The binding site on UPF0102 protein HZ996_01660, from Flavobacteriales, mixes charged side chains, many of them acidic, with leucines, tryptophans and exposed loop backbone. Water solvates polar groups well, so a binder must compensate for the water it displaces. Here, variants of an antibody Fv were each compared with the best design so far, called the current lead. All structures and effects on binding were computed, and none was tested experimentally.

Target sequence: MTHAQEFGRWGEDKATNFLARLGYEILERNWRGAEGEIDILARHENEMVVVEVKTRAEPVDGDEYIRDAQAHRLLDAAEFWMEKRNLEAELRCDLILVIGNSENYRIKHIQDAWRGGPQEL

Starting Fv: VH: QVQLVQSGAEVKKPGASVKVSCKASGYIFTRYRISWVRQAPGQGLEWMGWIKPYRGSTSYNQKLQGRVTMTTDTSTSTAYMELRSLRSDDTAVYYCARLPSQGPDNKAYWGQGTLVTVSS VL: DIVMTQSPDSLAVSLGERATINCKSSQSLFNDVVKKNILTWYQQKPGQPPKLLIYWASTRASGVPDRFSGSGSGTDFTLTISSLQAEDVAVYYCQSSQINSITFGQGTKLEIK

Residues are numbered sequentially along each chain, without an antibody numbering scheme.

## Heavy-chain R55Y

The first candidate replaced an arginine in CDR-H2 with tyrosine. The starting design could not be placed reliably on the target, so the arginine's partners were unknown. Benchmarked against the start, R55Y ranked lower for predicted binding. Its placement was also uncertain, leaving no contacts to explain the result.

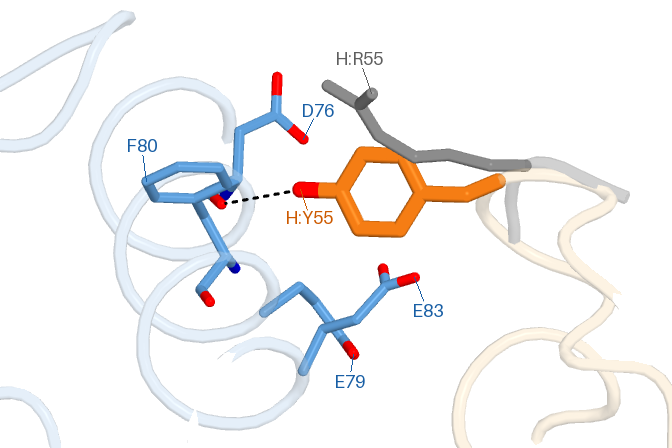
Heavy-chain R55Y near target D76, E79, F80 and E83, with the old binder overlaid on the new pose (old side chain gray, new orange, target blue). Here and below, any dashes link polar atoms that lie close in one sampled model; the description keeps to bonds found in a majority of the models.

## Heavy-chain R33M/S101K/D105Y

These mutations changed CDR-H1 and CDR-H3 together, again at residues without known partners. The prediction marked the combination as probably a worse binder. No dependable pose emerged, and no single mutation could be blamed.

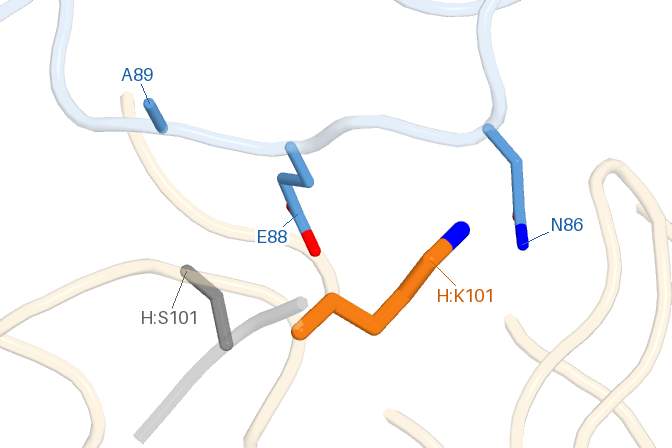
Heavy-chain S101K near target N86, E88 and A89.

## Heavy-chain R31I

Isoleucine replaced a CDR-H1 arginine whose contacts were likewise undefined. The R31I variant was expected to bind the target less well. Its binding mode remained unresolved, and the start stayed the current lead.

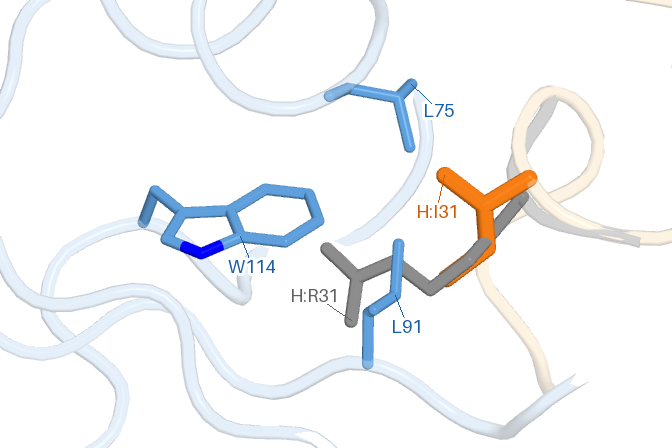
Heavy-chain R31I near target L75, L91 and W114, with the old binder overlaid on the new pose.

## Heavy-chain P104K

Lysine replaced a CDR-H3 proline with no assignable contacts. Against the current lead, P104K ranked far higher for predicted binding and was carried forward.

The Fv now adopted a well-defined pose. The lysine formed a salt bridge with target E47, paired backbone to backbone with target N46, and hydrogen-bonded through its backbone to target E90, packing against each. Both the positive charge and the freed backbone may have helped, since proline restricts loop shape and has no amide hydrogen to donate.

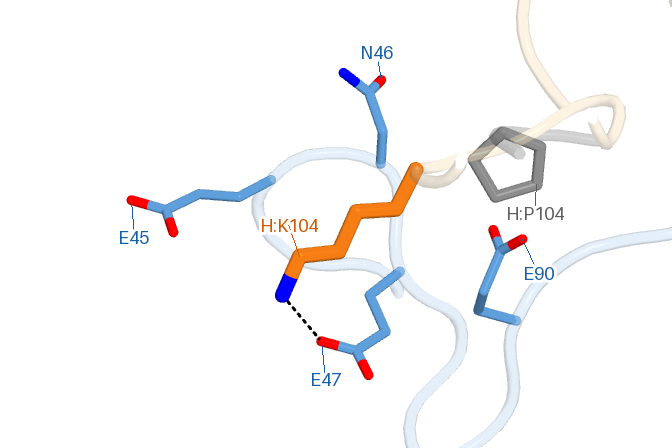
Heavy-chain P104K near target E45, N46, E47 and E90, with the old binder overlaid on the new pose.

## Heavy-chain I28T

Threonine replaced a CDR-H1 isoleucine that only grazed target R115. This was computed to be a probably neutral change and was not kept. The threonine brushed target Q119 instead, suggesting a position too peripheral to matter much.

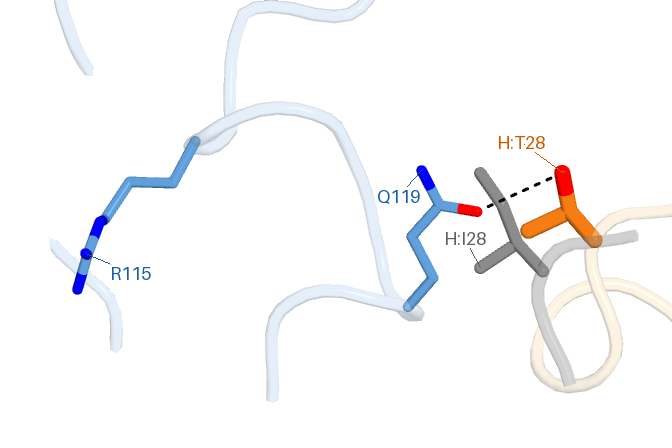
Heavy-chain I28T near target R115 and Q119.

## Heavy-chain D105S

This CDR-H3 aspartate hydrogen-bonded through its backbone to target E90 and lay against it, bringing like charges close. The D105S variant was predicted to bind about equally, so the current lead stood. Serine kept the backbone bond but lost both the repulsion and the packing, which may have offset each other.

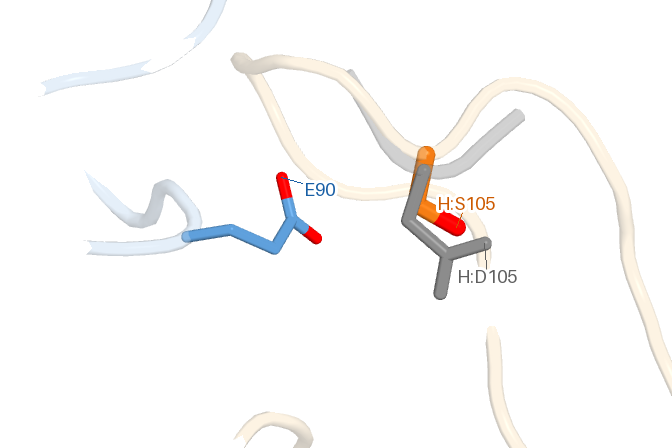
Heavy-chain D105S beside target E90.

## Heavy-chain Q102R

The glutamine in CDR-H3 rested on target L87 and bonded to the backbone of target E88 through both its own backbone and its side chain. Compared with the current lead, Q102R ranked far lower for predicted binding. The complex no longer had a reliable pose. Arginine was plausibly too long to preserve that close fit, despite the acidic surroundings.

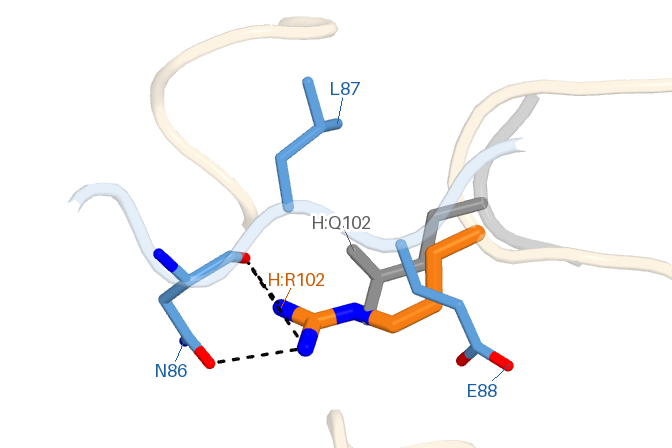
Heavy-chain Q102R near target N86, L87 and E88.

## Light-chain V33Q

Glutamine replaced a CDR-L1 valine nestled against target W81, R85 and L87. The modelled change was probably neutral, and valine stayed. Glutamine lost the tryptophan contact but hydrogen-bonded to target R43, while light-chain N31 lost its bond to target R85. Gains and losses appeared to balance.

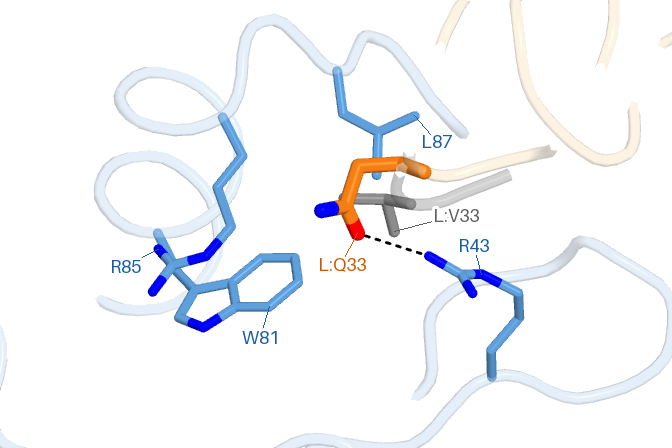
Light-chain V33Q near target R43, W81, R85 and L87.

## Heavy-chain Y54R

The CDR-H2 tyrosine hydrogen-bonded to target H72 and packed against target H72, L75 and W114. The Y54R variant was predicted to bind better and became the current lead.

Arginine kept the contacts with target H72 and L75 and added salt bridges to D76 and E79 on the target's helix. Heavy-chain K52 meanwhile switched from target E79 to E88. The gain could have come from the new charge pairs or from removing an aromatic ring beside an acidic patch.

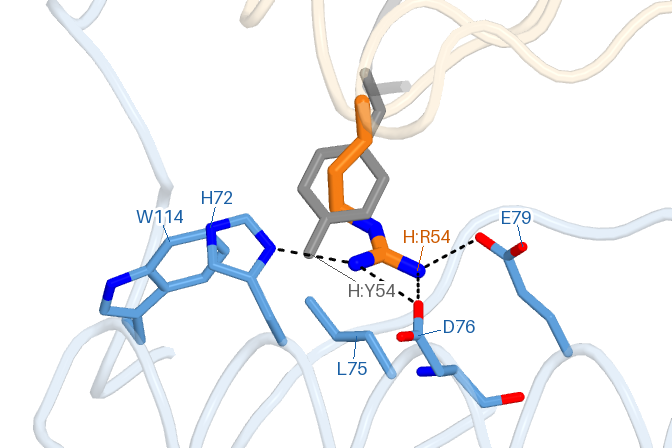
Heavy-chain Y54R near target H72, L75, D76, E79 and W114.

## Heavy-chain R33Y

This CDR-H1 arginine lay against target E88 and formed a salt bridge with it. The prediction labelled R33Y a probably worse binder. Tyrosine preserved the packing without the bridge, and heavy-chain K52 also lost its bridge to that glutamate. Removing both positive partners from target E88 may have been the cost.

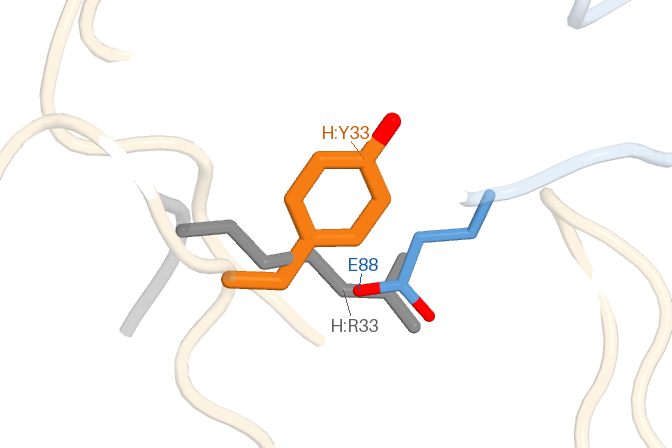
Heavy-chain R33Y beside target E88.

## Heavy-chain K52S/R54S/K104T

Small hydroxyl side chains replaced basic ones in CDR-H2 and CDR-H3. Heavy-chain K52 had paired with target E83 and E88, heavy-chain R54 with target D76 and E79, and heavy-chain K104 with target E47. The variant was expected to bind far worse. It had no trustworthy pose, probably because so much charge pairing vanished at once, although the individual contributions could not be separated.

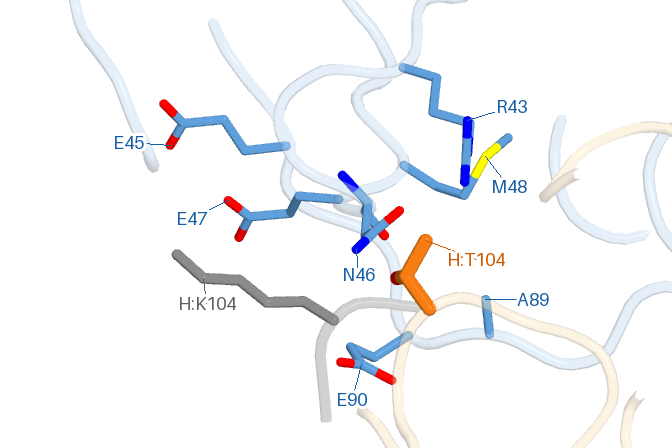
Heavy-chain K104T near target R43, E45, N46, E47, M48, A89 and E90, with the variant overlaid on the earlier pose.

## Heavy-chain Y32R

Arginine replaced a CDR-H1 tyrosine that leaned on target E90. Benchmarked against the current lead, Y32R ranked about equally for predicted binding and was not adopted. It formed salt bridges with target E88 and E90, but heavy-chain K52 lost its own to target E88. The mutation may have largely redistributed existing interactions.

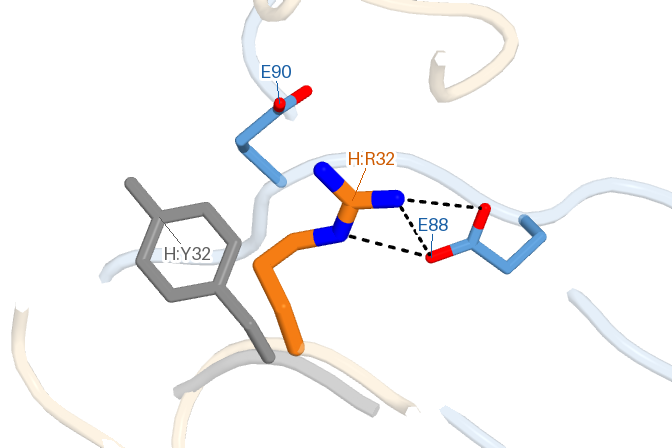
Heavy-chain Y32R near target E88 and E90.

## Heavy-chain R54S

This candidate shortened only the arginine that contacted target H72, L75, D76 and E79. The computed verdict was a probably neutral change, and arginine was retained.

Serine made no persistent contact, but the pose shifted. Heavy-chain R33 gained a salt bridge to target E83, and heavy-chain Y32 a hydrogen bond to target E90, possibly compensating. The bridges from heavy-chain R54 therefore seemed dispensable, and the benefit of Y54R may have owed something to losing tyrosine.

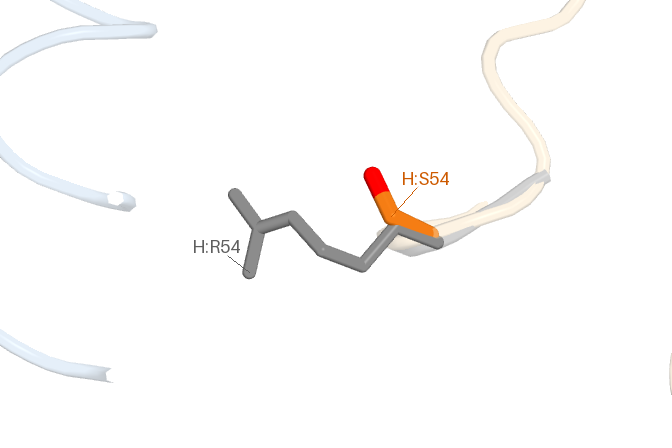
Heavy-chain R54S, with the old binder overlaid on the new pose and no target residue near enough to draw.

## Heavy-chain K52L/S57K with light-chain I99M

In CDR-H2, heavy-chain K52 bridged to target E83 and E88, while heavy-chain S57 had no lasting contact. In CDR-L3, light-chain I99 touched target E83, N86 and E88 and bonded through its backbone to that asparagine. The combined variant was predicted to bind better and became the current lead.

Heavy-chain K57 now paired with target E83, and heavy-chain L52 only skimmed target E79. Light-chain M99 kept the backbone bond without the packing. Relocating the lysine may have helped, but no mutation was tested alone. Heavy-chain R33 also lost its bridge to target E88, so that pairing was evidently not essential in this arrangement.

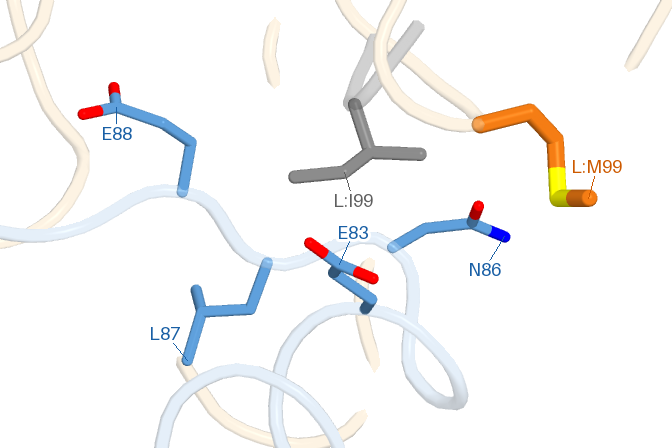
Light-chain I99M near target E83, N86, L87 and E88.

## Heavy-chain S101R

Arginine replaced a CDR-H3 serine that hydrogen-bonded to target E90. The S101R variant was expected to bind far worse.

The arginine lay along target E88, A89 and E90, with a salt bridge to the first and a hydrogen bond to the alanine's backbone. The serine's bond disappeared, as did that between light-chain M99 and target N86. These contacts did not explain so large a drop. Bulk may have been poorly tolerated here, which would fit the earlier candidate containing S101K, although that carried other mutations.

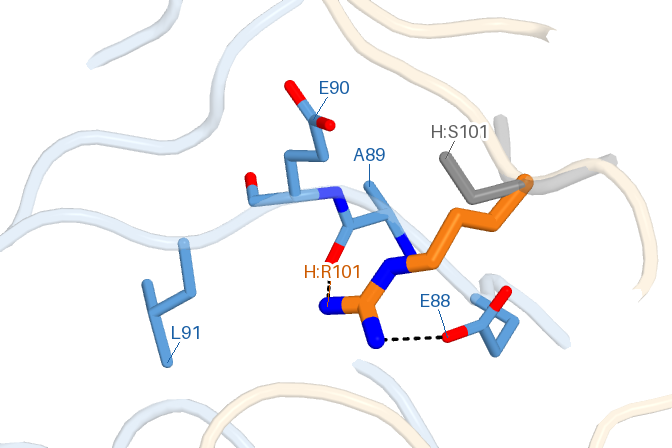
Heavy-chain S101R near target E88, A89, E90 and L91.

## Light-chain N31M

This CDR-L1 asparagine hydrogen-bonded to the backbone of target R85 and N86. Set against the current lead, N31M ranked lower for predicted binding. Methionine packed against target N86 and L87, but that probably could not make up for the amide's lost bonds.

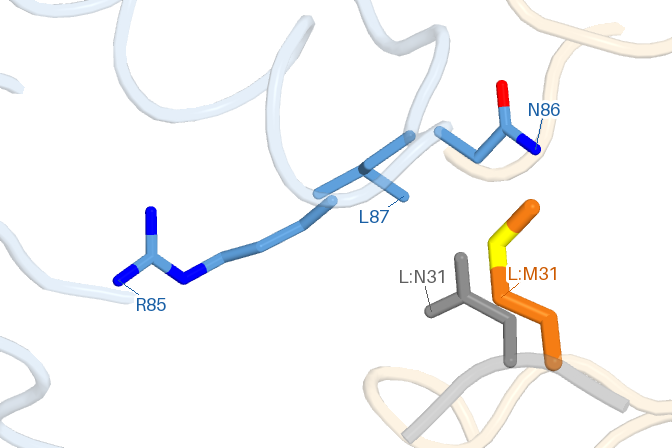
Light-chain N31M near target R85, N86 and L87.

## The final design and what the predictions favored

The best design combined heavy-chain K52L/Y54R/S57K/P104K with light-chain I99M. It ranked far above the start for predicted binding and had a confidently modelled interface.

Final Fv: VH: QVQLVQSGAEVKKPGASVKVSCKASGYIFTRYRISWVRQAPGQGLEWMGWILPRRGKTSYNQKLQGRVTMTTDTSTSTAYMELRSLRSDDTAVYYCARLPSQGKDNKAYWGQGTLVTVSS VL: DIVMTQSPDSLAVSLGERATINCKSSQSLFNDVVKKNILTWYQQKPGQPPKLLIYWASTRASGVPDRFSGSGSGTDFTLTISSLQAEDVAVYYCQSSQMNSITFGQGTKLEIK

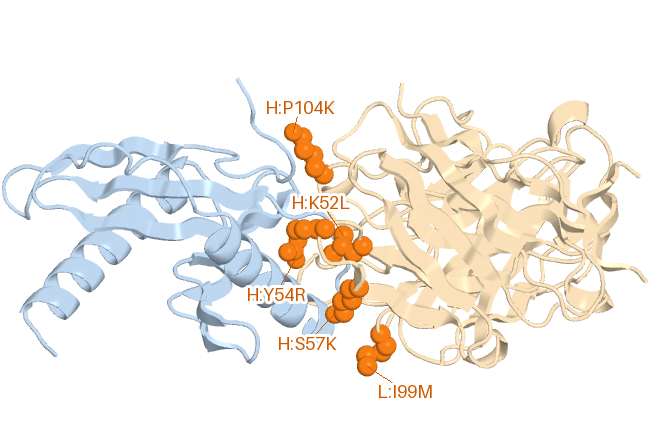
The final complex, with the target pale blue, the binder pale orange and side chains that differ from the start as orange spheres.

The predictions favored basic side chains placed within reach of particular target carboxylates. The clearest case was heavy-chain K104, in place of proline, beside target E47. Along the target's helix, heavy-chain R54 and R55 met target D76 and E79, and heavy-chain K57 met target E83, although serine served about as well at position 54. Heavy-chain R31 paired with target D112, and heavy-chain R33 lay against target E88.

Along target R85 to E90, the models preferred compact hydrogen-bonding groups: amides at light-chain 31 and heavy-chain 102, and serine at heavy-chain 101. Heavy-chain 28, 32 and 105 and light-chain 33 tolerated the substitutions tried.

The changes to avoid were arginine at heavy-chain 101 or 102, methionine at light-chain 31, aromatic or hydrophobic replacements for heavy-chain R31, R33 or R55, and removal of several basic residues together. Even on this acidic surface, added positive charge improved predicted binding only at certain positions.